# Designing an antibody Fv against an IDEAL domain-containing protein

The target is an IDEAL domain-containing protein from Bacillaceae: MNNGKSYSEMAKSYAMNKKKKDAHMKELMIDMIIHESILTYKKMKLAEQINEALDTKDRKLFTLLSTEWNEITKMFGT

Starting Fv, numbered sequentially along each chain: VH: EVQLQQSGAELVRPGALVKLSCKASGFLSTLLVFHWVKQRPEQGLEWIGWIFPPLGIIIYDPRFRGKASITADTSSNTAYLQLSSLTSEDAAVYYCATDSLYTVGIPAYWGQGTTLTVSA VL: DIQMTQSPSSLFASLGGKVTITCKASQDIFNYLAWFQHKPGKGPRLLIHYADTLQPGIPSRFSGSGSGRDYSFSISNLEPEDIATYYCLQVIGRKTFGGGTKLEIK

Folding the sequences together gives this model.
């Protein structure tokens, strides 16, 4: 075991690796929350524009916006 | 199609401050995230940070904190990159880029770049 | 911070051939990886996102694959317009580019 680590050194290495993995997963979760917030905002604004196109009877704009709505909603399912 | 128009080339002195701009236009372009990216010869691309103006979300790479400041003006759909205390290391081409509606946070559409020269 | 190791740094290839470029992340990036083409005097062009998904309008001779920390990008049936520098970008949180691969075609 002279090239290896003692039990104490191995335990510290395990704890540090777990702490690094936990920090990485927390950063991923925060990033996913931020991206979800941005995408939710985009959906809300797109829905508002679709309603405005219906109110003004702008069929070309409605079709373009509806195409974007169909694509953006595929990213989240249901 | 989203189009990005960046401000023109800059020649500045060391220690000065510069503010670069990037205007987005096109269908639904007011809903986009803006990225800033640095390119030095032989050093490739470096991501500086991004801003989502509607929600005021700004994220920087730690290497650019204190050097770079990202802002935006929603009324003109324009993002800005301010660089302070300029040195020769800041001489580069600076790109802005935006995401698309589906590729949130991925720099999908790119500007032409702005060349920054720092001379004594 | 996530480090991205891209290799090779340069390539020489023949028209009609195939090349493969790799990127290795210092941690699992869960397929949150994009590939870009960059030509002098122009802004970069997004080719692939989420490791393997082609952007609209990108020819199918471009492809991507990988998972975890290990990702690959390939161009088949090489054409003269493919002369460029290629970059990977990990897109979790703070984005990190690979070092780039300069492609030359004989």
């Amino acid at each position: 075991m002279n090239n290896g680590k003692s039990y104490s050194e191995m335990a510290k290495s395990y704890a540090m690796n777990k702490k690094k993995k936990d920090a990485h997963m927390k950063e991923l979760m925060i990033d996913m929350i931020i991206h979800e917030s941005i995408l939710t905002y985009k959906k809300m604004k797109l829905a508002e524009q679709i309603n405005e196109a219906l109110d003004t009877k702008d069929r070309k704009l409605f079709t373009l916006l509806s195409t974007e709505w169909n694509e953006i909603t595929k990213m989240f399912g249901t | 199609e989203v189009q990005l128009q960046q401000s023109g080339a800059e020649l500045v002195r060391p220690g000065a401050l510069v503010k670069l701009s990037c205007k987005a236009s096109g269908f639904l372009s007011t809903l986009l995230v803006f990225h800033w990216v640095k390119q030095r010869p032989e050093q490739g691309l470096e991501w500086i940070g991004w801003i989502f103006p509607p929600l005021g979300i700004i994220i920087y790479d730690p290497r650019f904190r204190g050097k770079a400041s990202i802002t935006a003006d929603t009324s003109s759909n324009t993002a800005y990159l301010q660089l302070s205390s300029l040195t020769s290391e800041d001489a580069a081409v600076y790109y802005c880029a935006t995401d698309s509606l589906y590729t949130v946070g991925i720099p999908a559409y790119w500007g032409q770049g702005t060349t920054l020269t720092v001379s004594a | 911070d996530i480090q991205m190791t891209q290799s090779p740094s340069s390539l020489f290839a023949s028209l009609g051939g195939k090349v493969t470029i790799t990127c290795k992340a210092s941690q699992d990036i869960f397929n949150y990886l994009a590939w870009f083409q960059h030509k002098p005097g122009k802004g970069p062009r997004l080719l692939i996102h989420y490791a393997d998904t082609l952007q609209p309008g990108i020819p199918s001779r471009f492809s991507g694959s990988g998972s975890g920390r290990d990702y690959s990008f390939s161009i088949s049936n090489l054409e003269p317009e493919d002369i460029a520098t290629y970059y990977c970008l990990q897109v979790i949180g703070r984005k990190t580019f690979g070092g780039g691969t300069k492609l030359e075609i004989k």

All structures and binding effects here are computed, not measured.

## The light CDR-L1 and heavy CDR-H3 loops

How would binding shift if the binder took on light F30D/Y32T?

It would probably strengthen, and both changes carry forward. Light F30 rests on target M25 and L28, whereas D30 has no steady partner, nor does either residue at light 32. Heavy L101 gains a backbone hydrogen bond to target K42, but the local contacts do not explain the improvement.

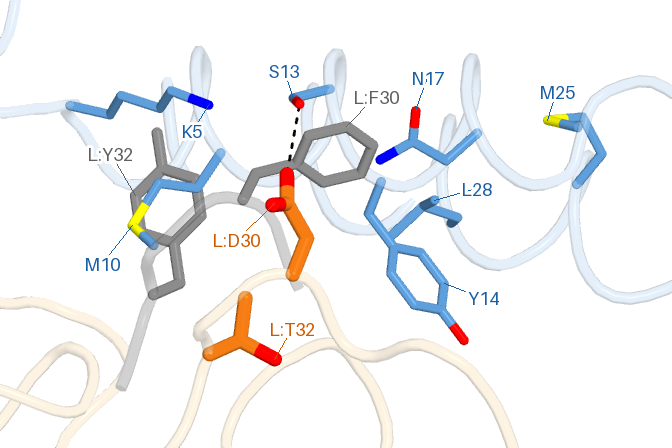
Light F30D/Y32T near target M25 and L28, with old side chains gray, new ones orange and target residues blue. Only one of the repeated predictions is pictured each time, with dashes for its possible hydrogen bonds; a bond that most other predictions lack is treated as absent in the text.

Is heavy Y102P/T103L with light T32K affinity-enhancing, affinity-reducing or neutral?

It is predicted to enhance affinity and becomes the best design so far. Heavy P102 keeps tyrosine's contacts with target E71 and I72, while heavy 103, previously unengaged, takes over target M75, a good match for nonpolar leucine. Light K32 newly reaches target Y7 and M10, and both it and light D30 hydrogen-bond to the target K5 backbone. Either loop could supply the gain.

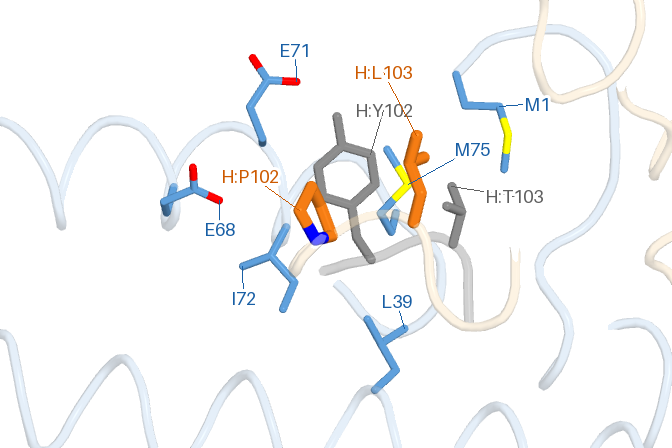
Heavy Y102P/T103L near target E71, I72 and M75.

## CDR-H1, CDR-H2 and their neighboring loops

What happens to binding when the binder carries heavy F27M/L32E?

Binding probably deteriorates sharply. In CDR-H1, heavy F27 covers target L61, L64 and L65, but methionine holds only L64, suggesting that this leucine patch prefers a broad ring. Heavy 32 only grazes target K42 before and after, yet heavy S100 and L101 lose their backbone bonds to that lysine.

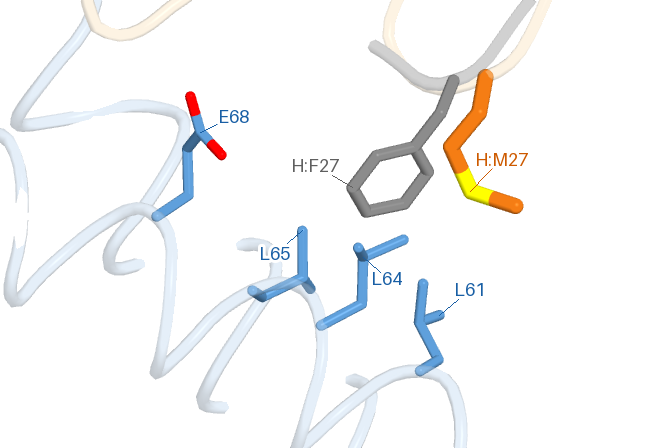
Heavy F27M near target L61, L64 and L65.

How would binding shift with heavy I59F and light Q27I/K32W?

It would likely weaken greatly, and the binder moves. Light 27 trades a hydrogen bond to target H24 for contact with F62. Light 32 leaves target K5, Y7 and M10 for W69, N70 and T73, while heavy 59 goes from brushing target I34 to meeting N51. These new contacts apparently cannot replace the old arrangement.

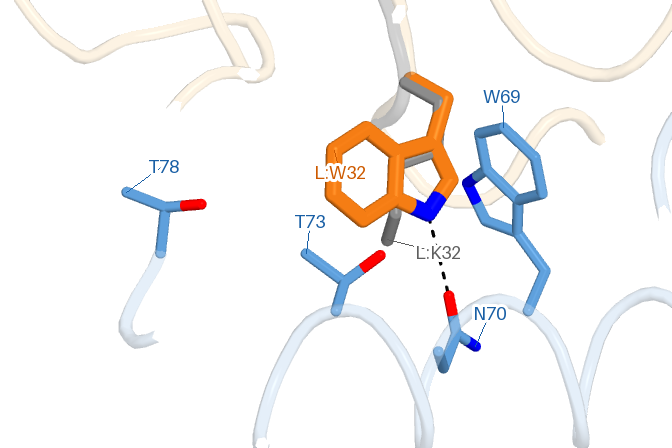
Light K32W near target W69, N70 and T73, with the old binder laid onto the new pose.

Does heavy L28T/P102Y with light D30F enhance affinity, reduce it or leave it level?

It greatly reduces predicted affinity. Heavy T28 hydrogen-bonds to target E68 but lacks leucine's packing on L65, and neighboring heavy F27 leaves the leucine patch. Light F30 loses aspartate's hold on target G4, K5 and M10. Heavy Y102 adds target M75, seemingly too little compensation.

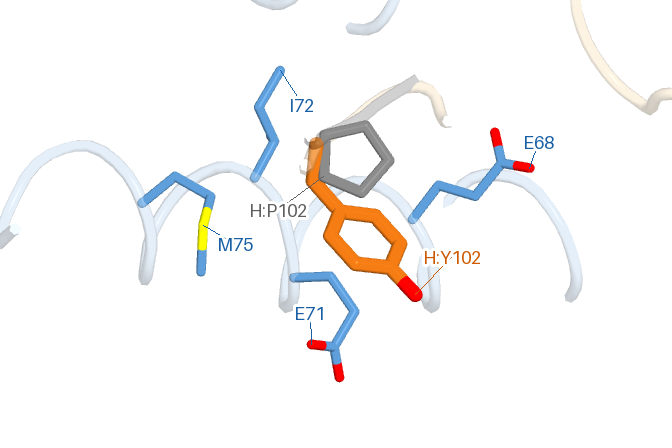
Heavy P102Y near target E71, I72 and M75.

## The second and third loops of both chains

What happens to binding with heavy S100N and light G93R?

Binding probably falls steeply, and the pose changes. In CDR-L3, where glycine only skims the target, light R93 forms a salt bridge with target E27 and lies against I30 and I34. However, heavy N100 lacks serine's backbone bond to target K42, and heavy F27 leaves its leucines. A new salt bridge need not mean a better interface.

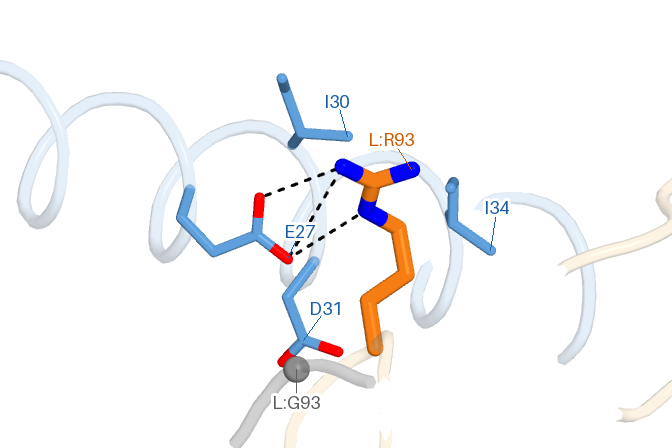
Light G93R near target E27, I30, D31 and I34, with the old binder laid onto the new pose.

How would binding respond to heavy P54S/P102L with light Y50L?

It would likely weaken markedly. Heavy 54 touches target Y41 either way. Heavy L102 reaches target M75, but heavy L103 loses it. In CDR-L2, light L50 gives up tyrosine's contact with target Y7, perhaps removing useful packing between aromatic rings.

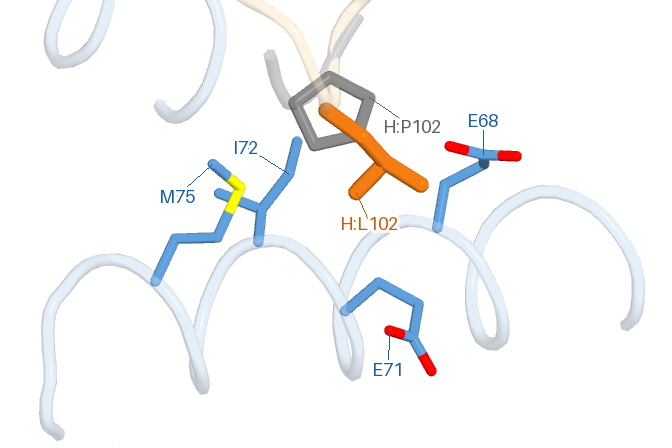
Heavy P102L near target E71, I72 and M75.

Is heavy F52L/P54L with light D52F affinity-enhancing, affinity-reducing or neutral?

It is modelled as strongly affinity-reducing. In CDR-H2, heavy F52 spans target I38, Y41 and K42, while leucine retains only I38, so nonpolar character alone may not suffice. Heavy L54 keeps target Y41, and light 52 loses a marginal contact with target N3.

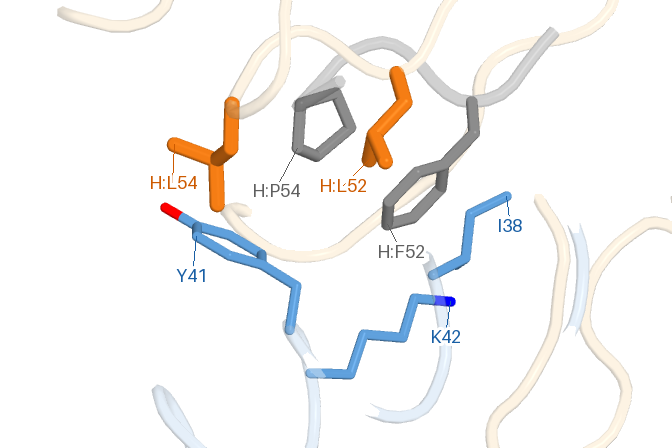
Heavy F52L/P54L near target I38, Y41 and K42.

What happens to binding when the binder carries heavy P102M and light V91I?

Binding probably deteriorates. Light 91 keeps its backbone bond to target Y7. Heavy M102 exchanges target I72 for M75, heavy L103 loses M75, and heavy L101 loses its bond to target K42. Compact, rigid proline may position its neighbors better than flexible methionine does.

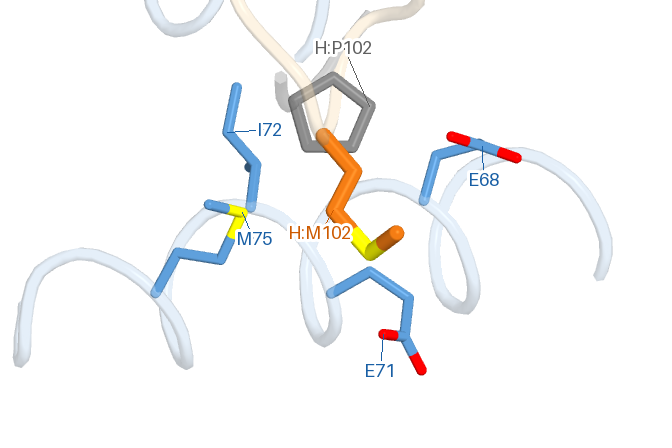
Heavy P102M near target E71, I72 and M75.

How would binding shift if the binder took on heavy P102Y/L103N?

It would likely weaken. Heavy Y102 extends to target M75, but polar N103 scarcely reaches the methionine that leucine covers. Heavy V104 also loses its backbone bond to target H35 and its contact with K42. The proline and leucine pair appears to seat this loop better.

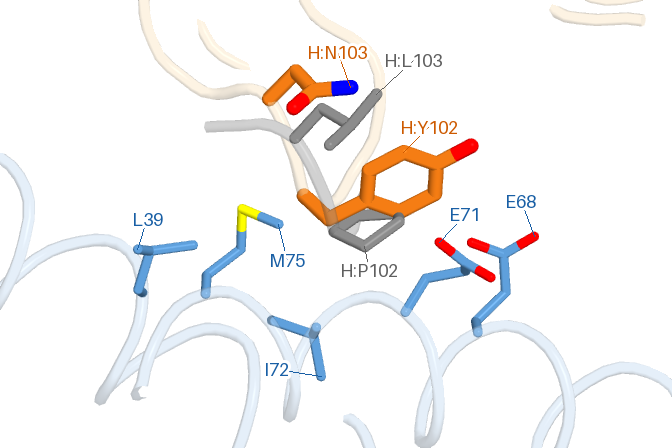
Heavy P102Y/L103N near target E71, I72 and M75.

Does heavy S100R with light Y50V enhance affinity, reduce it or leave it level?

A large reduction is expected. Heavy R100 loses serine's backbone bond to target K42, and light V50, perhaps too short, loses tyrosine's contact with target Y7. Both replacements tried at heavy 100 break the same bond, suggesting that a small side chain helps the backbone approach.

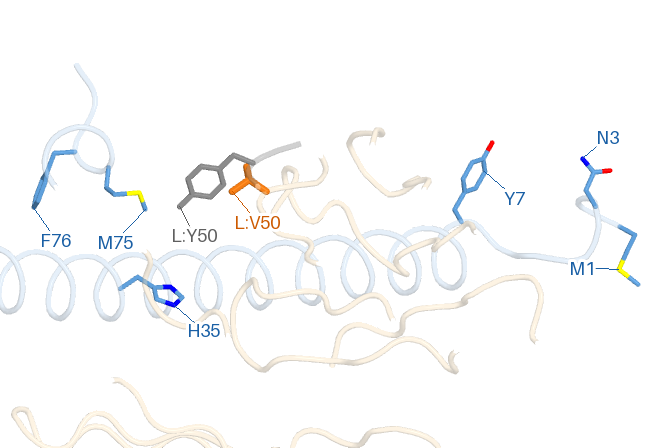
Light Y50V near target N3 and Y7.

## Around target K42 and the target's N-terminus

What happens to binding with heavy D99E and light D30W/Y50F?

Binding probably deteriorates severely. Heavy E99 keeps its charge but loses the salt bridge to target K42, so length may matter. Light W30 touches target K5, S13 and L28 without aspartate's hydrogen bond to K5. Light F50 slips off target Y7, so a ring alone does not guarantee that contact.

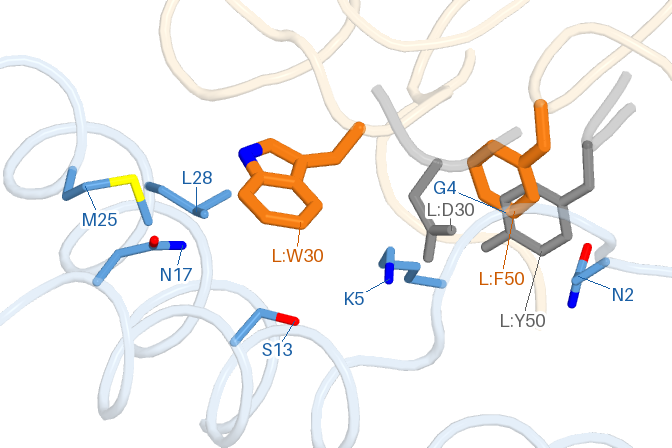
Light D30W/Y50F near target K5, S13 and L28.

How would binding respond to heavy L55W/L101Y?

It would likely weaken. Heavy W55 adds target S37 and I38 to leucine's contact with Y41, but heavy F52 loses target K42 and heavy P54 loses target Y41. Heavy Y101 swaps target L46 for I72 and forfeits the backbone bond to K42. The extra bulk may displace useful contacts.

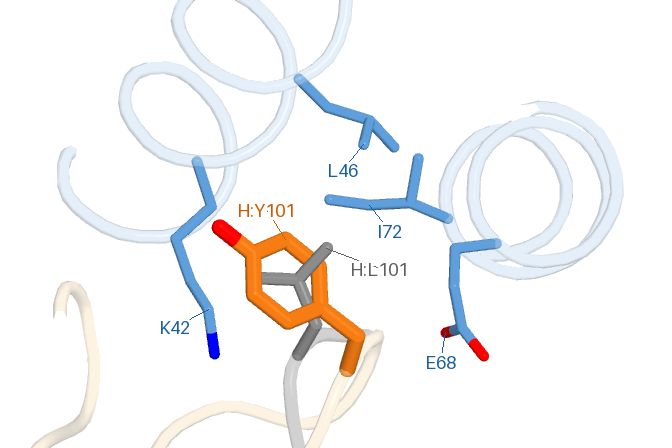
Heavy L101Y near target K42, L46 and I72.

Is heavy L101I with light D30E affinity-enhancing, affinity-reducing or neutral?

It is predicted to be roughly neutral, so the best design so far stands. Heavy I101 preserves the backbone bond to target K42 and contact with L46, while light E30 still bonds to target K5 and touches M10. Similar chemistry appears to do the same jobs.

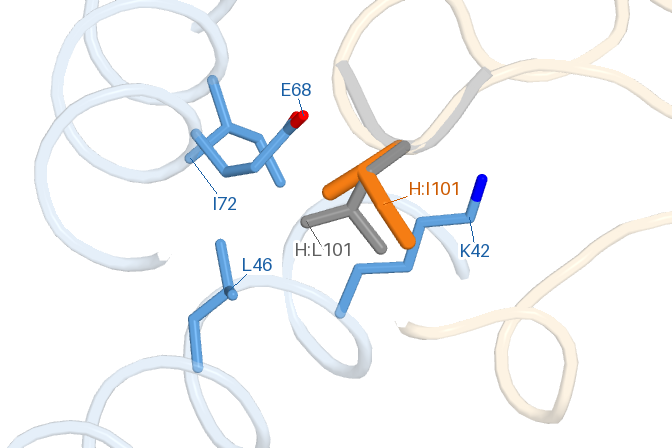
Heavy L101I near target K42, L46 and E68.

What happens to binding with heavy L28F/F52R and light D28S?

Binding probably deteriorates greatly, and no reliable pose emerges to explain why. Beforehand, heavy L28 rests on target L65 and E68, heavy F52 on target I38, Y41 and K42, and light D28 grazes target Y14. Arginine might be repelled by target K42, but that is conjecture.

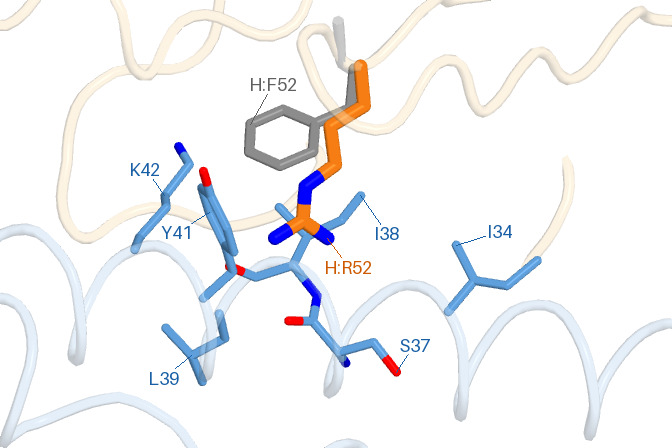
Heavy F52R near target I38, Y41 and K42, with the variant laid onto the earlier design's pose.

## The whole interface

The best design comes from round two and is predicted to bind far better than the start. It carries heavy Y102P/T103L and light F30D/Y32K: VH: EVQLQQSGAELVRPGALVKLSCKASGFLSTLLVFHWVKQRPEQGLEWIGWIFPPLGIIIYDPRFRGKASITADTSSNTAYLQLSSLTSEDAAVYYCATDSLPLVGIPAYWGQGTTLTVSA VL: DIQMTQSPSSLFASLGGKVTITCKASQDIDNKLAWFQHKPGKGPRLLIHYADTLQPGIPSRFSGSGSGRDYSFSISNLEPEDIATYYCLQVIGRKTFGGGTKLEIK

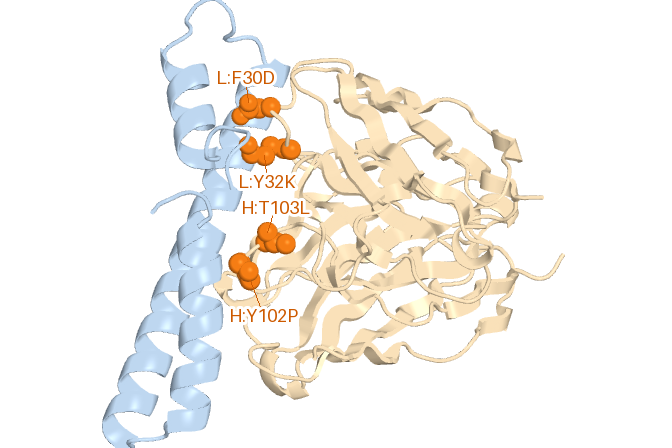
The final complex, with the target pale blue, the binder pale orange and side chains that differ from the start as orange spheres.

Since every round combines changes, preferences at single positions are inferences. The predictions favor surrounding target K42 with a short acidic side chain at heavy 99, a small one at heavy 100, and leucine or isoleucine at heavy 101. They favor aromatic rings at heavy 27, over the target's leucine patch, and heavy 52, over target I38 and Y41, supported by leucine at heavy 28. Proline at heavy 102 and leucine at 103 suit target I72 and M75, while heavy V104 holds target H35.

On the light chain, they favor an acidic residue at 30, lysine at 32 and tyrosine at 50, facing target K5, Y7 and M10. They disfavor replacing the anchoring rings, enlarging heavy 100 or 102, and adding bulk that wins new contacts at the expense of the bonds to target K42.